A binder at this site must bury an exposed hydrophobic surface while accommodating the charges around it. The target is a bacterial cytotoxic translational repressor from a toxin-antitoxin stability system. Its helices present tryptophan, leucines and isoleucines among lysines and an arginine, beside an N-terminal tail offering backbone hydrogen bonds. The binder is a nanobody, numbered sequentially along its chain like the target. Every structure and binding outcome here is computed, not measured.

Target: MLTNRISENPLLLREGWKTLISFQAEIKKITDQLKKGNMNPGIGNKPIGRGITESRSYGGARVYWRIRGDQPEILGISGKDNQQKVINEILQHFGGK

Starting nanobody: QVQLQESGGGLVQAGSSLRLACAATGSSISRYAVGWYRQAPGKQRGMVAIISSGGITAYADSVKGRFTISRDNAKNTVYLQMNSLKPEDTATYYCHASLWFLSLITSDDFDYWGQGTQVTVSS

## Variant 1: CDR2 and CDR3

The binder mutations are Gly54→Arg + Trp100→Phe + Leu102→Ala + Leu104→Tyr. Trp100 lies against target Asn4, Ile6, Leu20, Ile27 and Ile77. Leu102 grazes target Asn4, Leu104 meets Met1, and Gly54 has no lasting contact. The predicted result is an improvement, and this becomes the parent sequence.

Phe100 keeps the hydrophobic contacts and a backbone hydrogen bond to Asn4, while the other positions behave as before. The smaller ring may fit better, but no mutation can be credited individually.

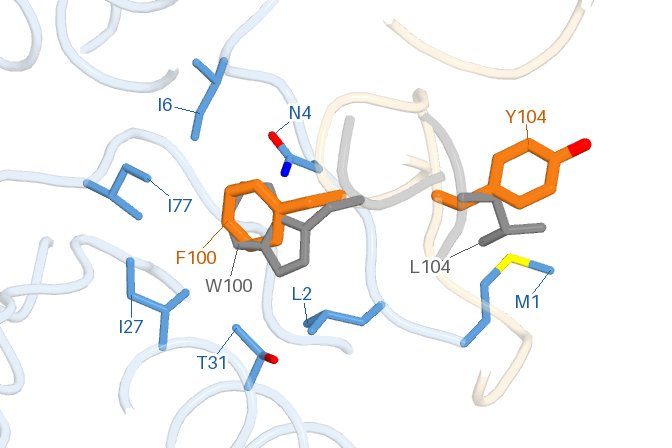
Trp100→Phe and Leu104→Tyr near target Met1, Ile6, Ile27 and Ile77, with old side chains gray, new ones orange and target residues blue. Only one of the repeated predictions is pictured each time, with dashes for its possible hydrogen bonds; a bond that most other predictions lack is treated as absent in the text.

## Variant 2: positions 33 and 100

In Ala33→Asn + Phe100→Asp, the alanine brushes target Trp17 and the phenylalanine occupies the pocket around Ile6. This variant should bind far less tightly than the parent sequence.

No reliable binding arrangement emerges. Burying a carboxylate among hydrocarbons is probably costly, though Asn33 may contribute.

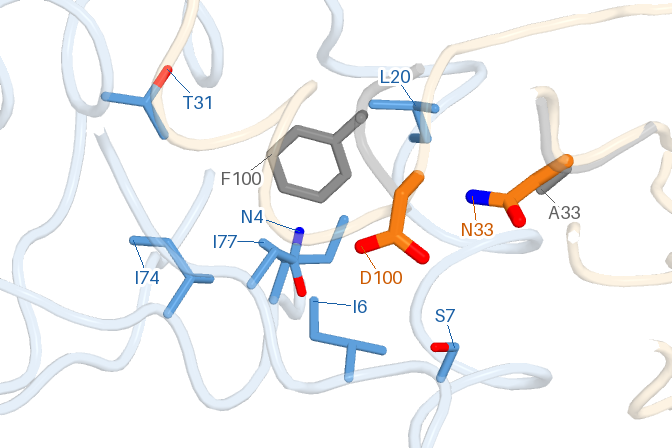
Phe100→Asp and Ala33→Asn laid onto the parent's pose, with target Ile6, Leu20 and Ile77.

## Variant 3: positions 50 and 101

Next comes Ile50→Leu + Phe101→Val. Both original residues touch target Leu13 and Trp17, and Phe101 also reaches Ile6, Gly16 and Leu20. Introducing the pair sharply decreases predicted affinity.

The complex cannot be modelled with confidence. Valine is probably too short to replace the ring, and leucine's different branching could also interfere.

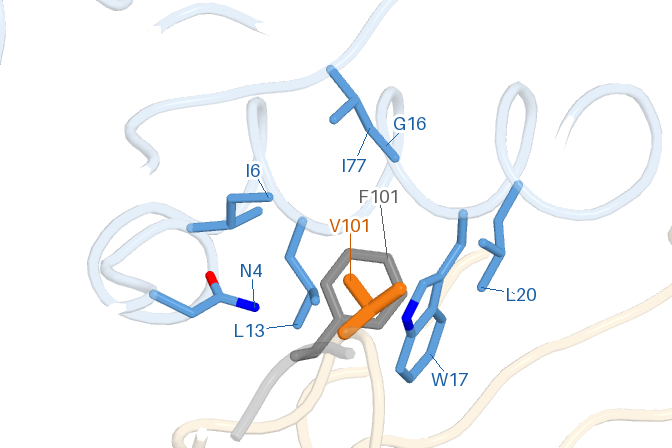
Phe101→Val with target Ile6, Leu13, Trp17 and Leu20.

## Variant 4: position 56

Ile56→Thr alters a CDR2 residue resting against target Glu8 and Pro10. Its predicted affinity roughly equals that of the parent sequence, which stays.

Thr56 hydrogen-bonds to the target's Ser7 backbone and touches Pro10 and Leu13. The polar bond may simply offset lost hydrophobic surface.

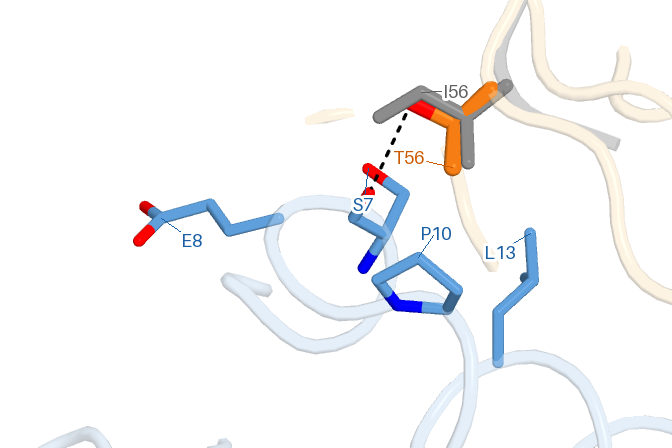
Ile56→Thr beside target Ser7, Glu8, Pro10 and Leu13.

## Variant 5: positions 35 and 50

Gly35→Lys + Ile50→Leu changes a glycine skimming target Trp17 and the isoleucine against Leu13 and Trp17. With both in place, the target is predicted to be engaged far worse than by the parent sequence.

The pose is again uncertain. A long, charged lysine may not fit beside Trp17, but Leu50, shared with variant 3, is equally suspect.

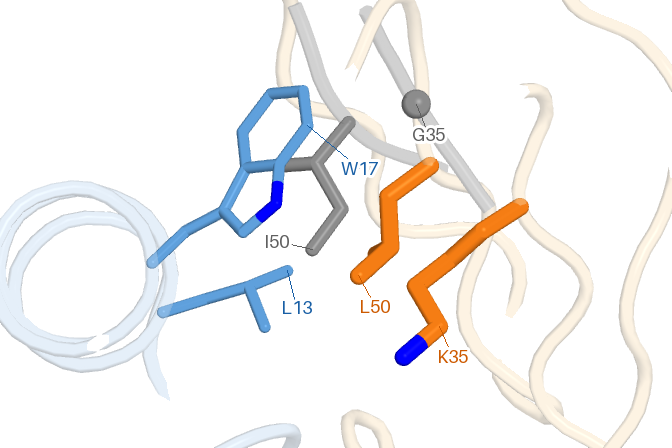
Ile50→Leu and Gly35→Lys near target Leu13 and Trp17.

## Variant 6: along CDR3

Here the mutations are Phe101→Met + Ala102→Gln + Thr106→Leu + Ser107→Gln. Phe101 spans the target from Ile6 to Leu20, Ala102 grazes Asn4, Ser107 grazes Lys35, and Thr106 has no stable partner. Set against the parent sequence, this is a much weaker predicted binder.

Met101 retains only target Trp17 and Leu20, and the other replacements make glancing contacts. Binder Ser103 and Ile105 lose their backbone bonds to target Asn4 and Leu2, and Tyr104 leaves Met1. Losing the ring may unseat the loop, though any of these mutations could contribute.

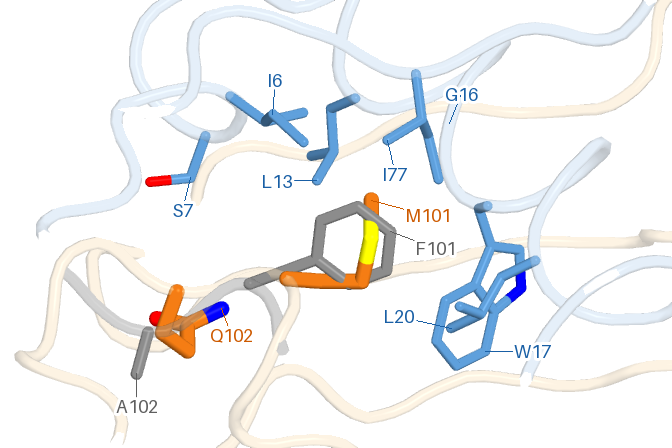
Phe101→Met and Ala102→Gln with target Ile6, Leu13, Trp17 and Leu20.

## Variant 7: positions 54, 96, 105 and 110

Consider Arg54→Lys + His96→Val + Ile105→Val + Phe110→Trp. His96 contacts target Trp17, and Ile105 touches Leu2 and Asn4, pairing backbones with Leu2. Arg54 and Phe110 lack consistent contacts. In summary, the prediction is a large setback.

The binder docks differently: Val96 is disengaged, Val105 only brushes target Leu20, and Lys54 and Trp110 find no partner. Shortening residues 96 and 105 plausibly weakens the original arrangement.

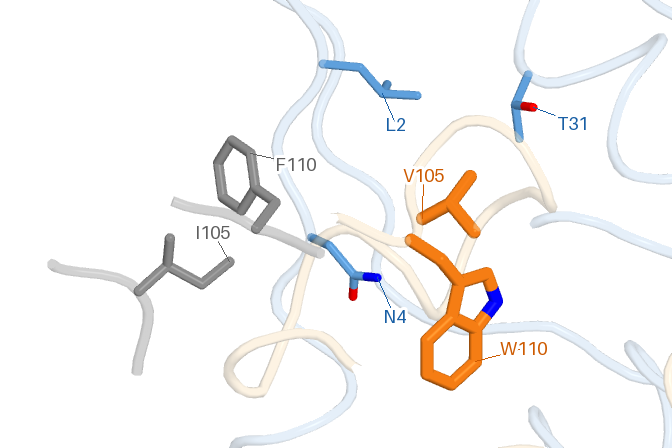
Ile105→Val and Phe110→Trp, with the old binder laid onto the new pose, and target Leu2, Asn4 and Thr31.

## Variant 8: positions 106 and 110

Thr106→Ser + Phe110→Leu replaces CDR3 residues that do not steadily touch the target. The variant should bind more tightly than the parent sequence, and takes its place.

Ser106 lightly meets target Lys35, while Leu110 stays out of contact. These contacts do not explain the gain.

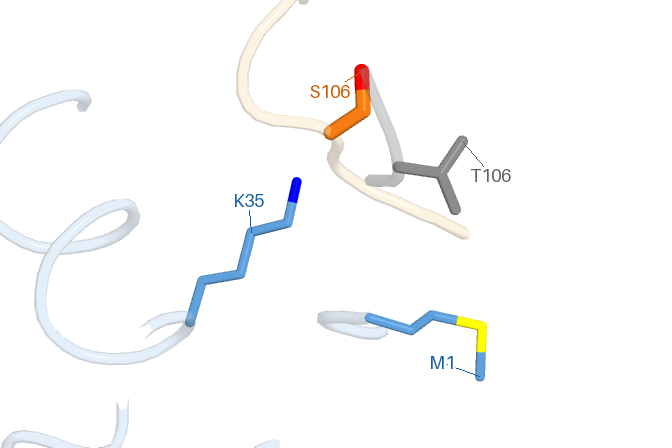
Thr106→Ser with target Met1 and Lys35.

## Variant 9: positions 59 and 107

In Tyr59→Trp + Ser107→Thr, the tyrosine grazes target Arg14 and the serine skirts Lys28, Asp32 and Lys35. Introducing these mutations decreases predicted affinity.

Trp59 and Thr107 form backbone hydrogen bonds to target Arg14 and Lys28, respectively. Binder Tyr37 gains a bond to target Trp17, while binder Ala49 loses one. New hydrogen bonds need not help, perhaps because they merely replace bonds to water.

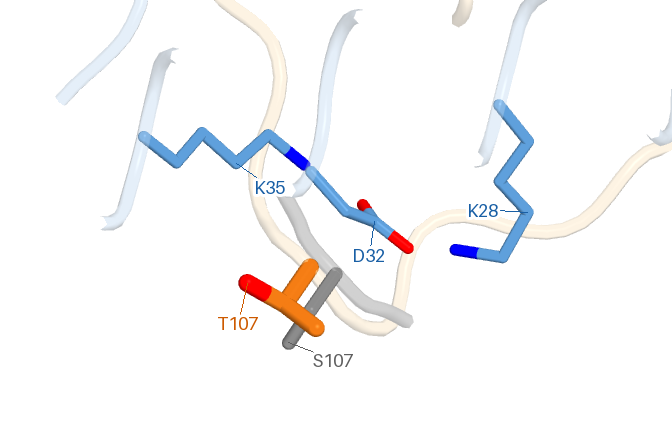
Ser107→Thr beside target Lys28, Asp32 and Lys35.

## Variant 10: position 50

Ile50→Val shortens the side chain facing target Leu13 and Trp17. The predicted affinity exceeds that of the parent sequence, so valine is carried forward.

Val50 keeps both partners. Removing one carbon while preserving beta-branching probably eases a tight fit.

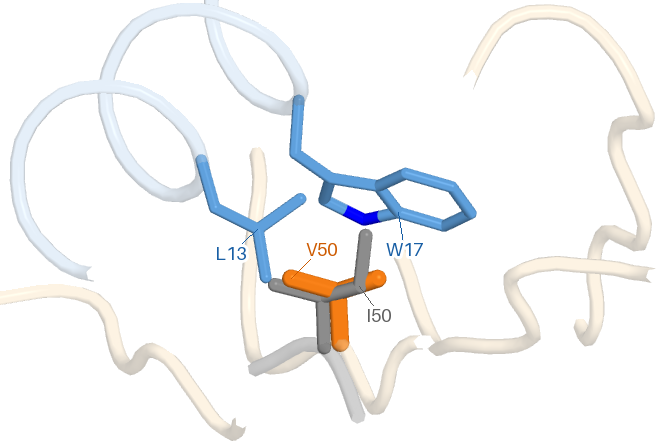
Ile50→Val against target Leu13 and Trp17.

## Variant 11: position 103

Ser103→Lys changes a residue whose backbone pairs with that of target Asn4. With lysine in place, the target should be engaged about as well as by the parent sequence, which is retained.

The pairing survives, presumably because it does not require a particular side chain.

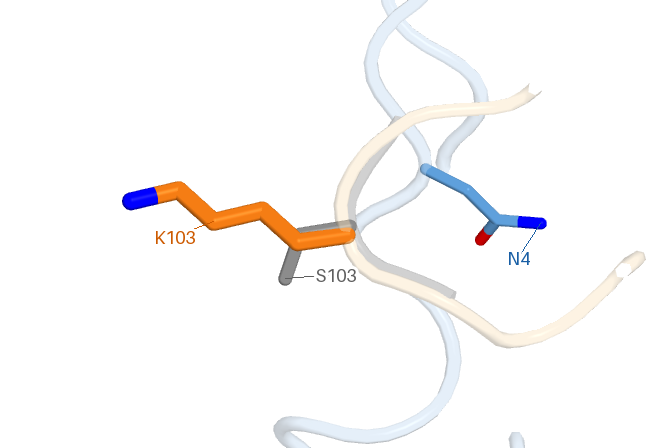
Ser103→Lys beside target Asn4.

## Variant 12: positions 58 and 100

Ala58→Gly + Phe100→Trp alters the methyl touching target Leu13 and Arg14, and the ring in the Ile6 pocket. Compared with the parent sequence, this is predicted to be a far weaker binder.

Gly58 only grazes Arg14, and Trp100 misses target Leu20. Binder Ile105 loses its packing against target Leu2, and binder Lys64 approaches the like-charged Arg14. Poorer fit at either mutated position could be responsible.

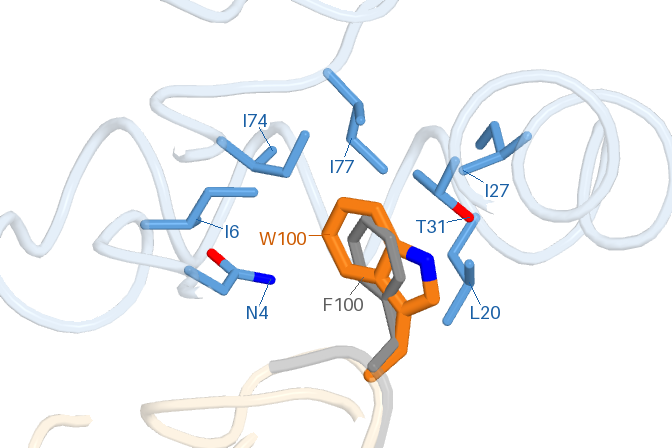
Phe100→Trp among target Ile6, Leu20, Ile27 and Ile77.

## Variant 13: positions 50 and 56

In Val50→Ile + Ile56→Thr, the valine touches target Leu13 and Trp17, and the isoleucine covers Glu8, Pro10 and Leu13. The computed verdict is a major setback.

Ile50 keeps the same partners and Thr56 again bonds to target Ser7. However, binder Ala58 loses Leu13, and binder Lys64 nears target Arg14. Undoing variant 10 probably explains part of the drop, although Thr56, neutral earlier, may matter here.

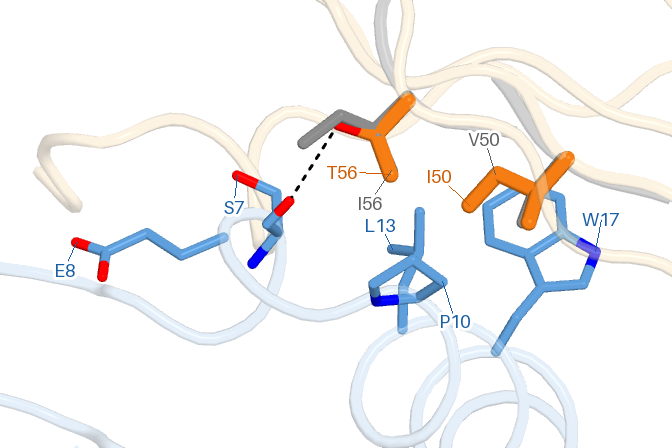
Ile56→Thr and Val50→Ile with target Ser7, Pro10, Leu13 and Trp17.

## Variant 14: CDR1 and CDR3

The mutations are Ala33→Val + Val34→Ile + Ala102→Asp + Tyr104→Lys. Ala33 and Val34 brush target Trp17, Ala102 brushes Asn4, and Tyr104 lies against Met1. This variant should bind about as well as the parent sequence, which remains.

Val33 meets Trp17 more fully, and the others keep their contacts. Binder Ala58 loses target Leu13, and binder Lys64 approaches Arg14. Gains and losses may cancel, and positions 102 and 104 seem exposed enough to accept charge.

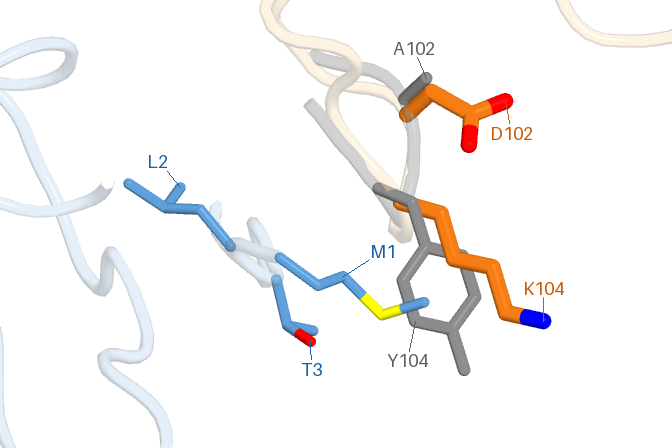
Tyr104→Lys and Ala102→Asp near target Met1, Leu2 and Thr3.

## Variant 15: position 58

Ala58→Leu enlarges the residue nestled against target Leu13 and Arg14. Introducing it greatly lowers predicted affinity.

Leu58 additionally reaches target Trp17, as binder Ala33 now does more firmly. But binder Met47 loses Arg14 and Trp17, and binder Tyr37 loses its bond to Trp17's backbone. The extra bulk probably wedges the framework away.

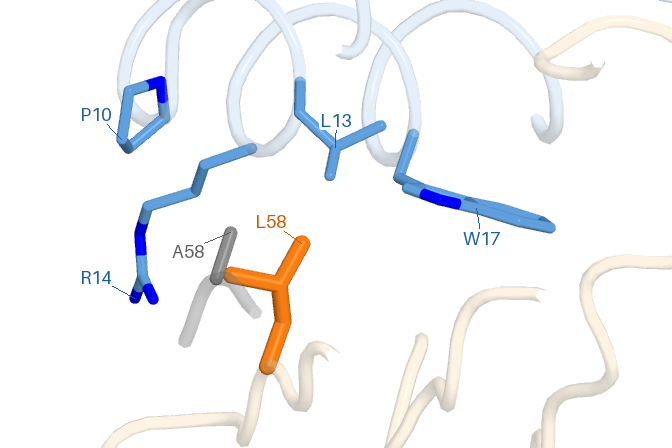
Ala58→Leu among target Pro10, Leu13, Arg14 and Trp17.

## Variant 16: position 104

Tyr104→Thr removes the ring touching target Met1. The modelled affinity about matches that of the parent sequence, which is kept.

Thr104 still touches Met1, suggesting that this contact needs no aromatic ring.

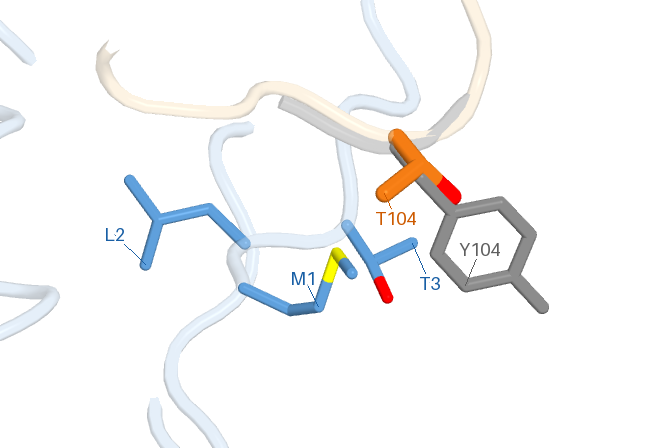
Tyr104→Thr beside target Met1, Leu2 and Thr3.

## What this target wants

The best design is variant 10, which accumulates the mutations of variants 1, 8 and 10. It has a confidently modelled interface and is predicted to bind far better than the start.

Final nanobody: QVQLQESGGGLVQAGSSLRLACAATGSSISRYAVGWYRQAPGKQRGMVAVISSRGITAYADSVKGRFTISRDNAKNTVYLQMNSLKPEDTATYYCHASLFFASYISSDDLDYWGQGTQVTVSS

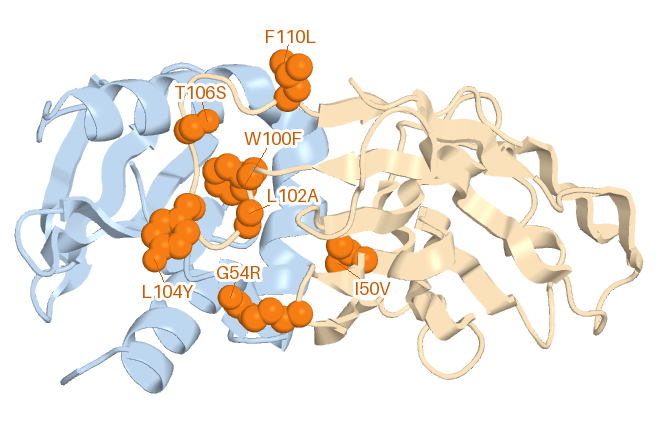
The final complex, with the target pale blue, the binder pale orange and side chains differing from the start as orange spheres.

The predictions favor a close hydrophobic fit around target Trp17, supplied by binder Tyr37, Met47, Val50, His96 and Phe101. They favor phenylalanine at binder positions 100 and 101, although neither was changed alone. Single mutations support valine over isoleucine at 50 and alanine over leucine at 58.

The preferred model also pairs the backbones of binder residues 103 and 105 with target Asn4 and Leu2. Binder Asp61 forms a salt bridge with target Arg14, and binder Asp111 hydrogen-bonds to target Gln24, though neither was varied. Binder positions 102 to 104 appear to accept varied side chains.

The predictions argue against bulk at 58 and, less directly, against charge at 35 or 100, leucine at 50, and losing the ring at 101. Extra hydrogen bonds alone bring no dependable predicted gain.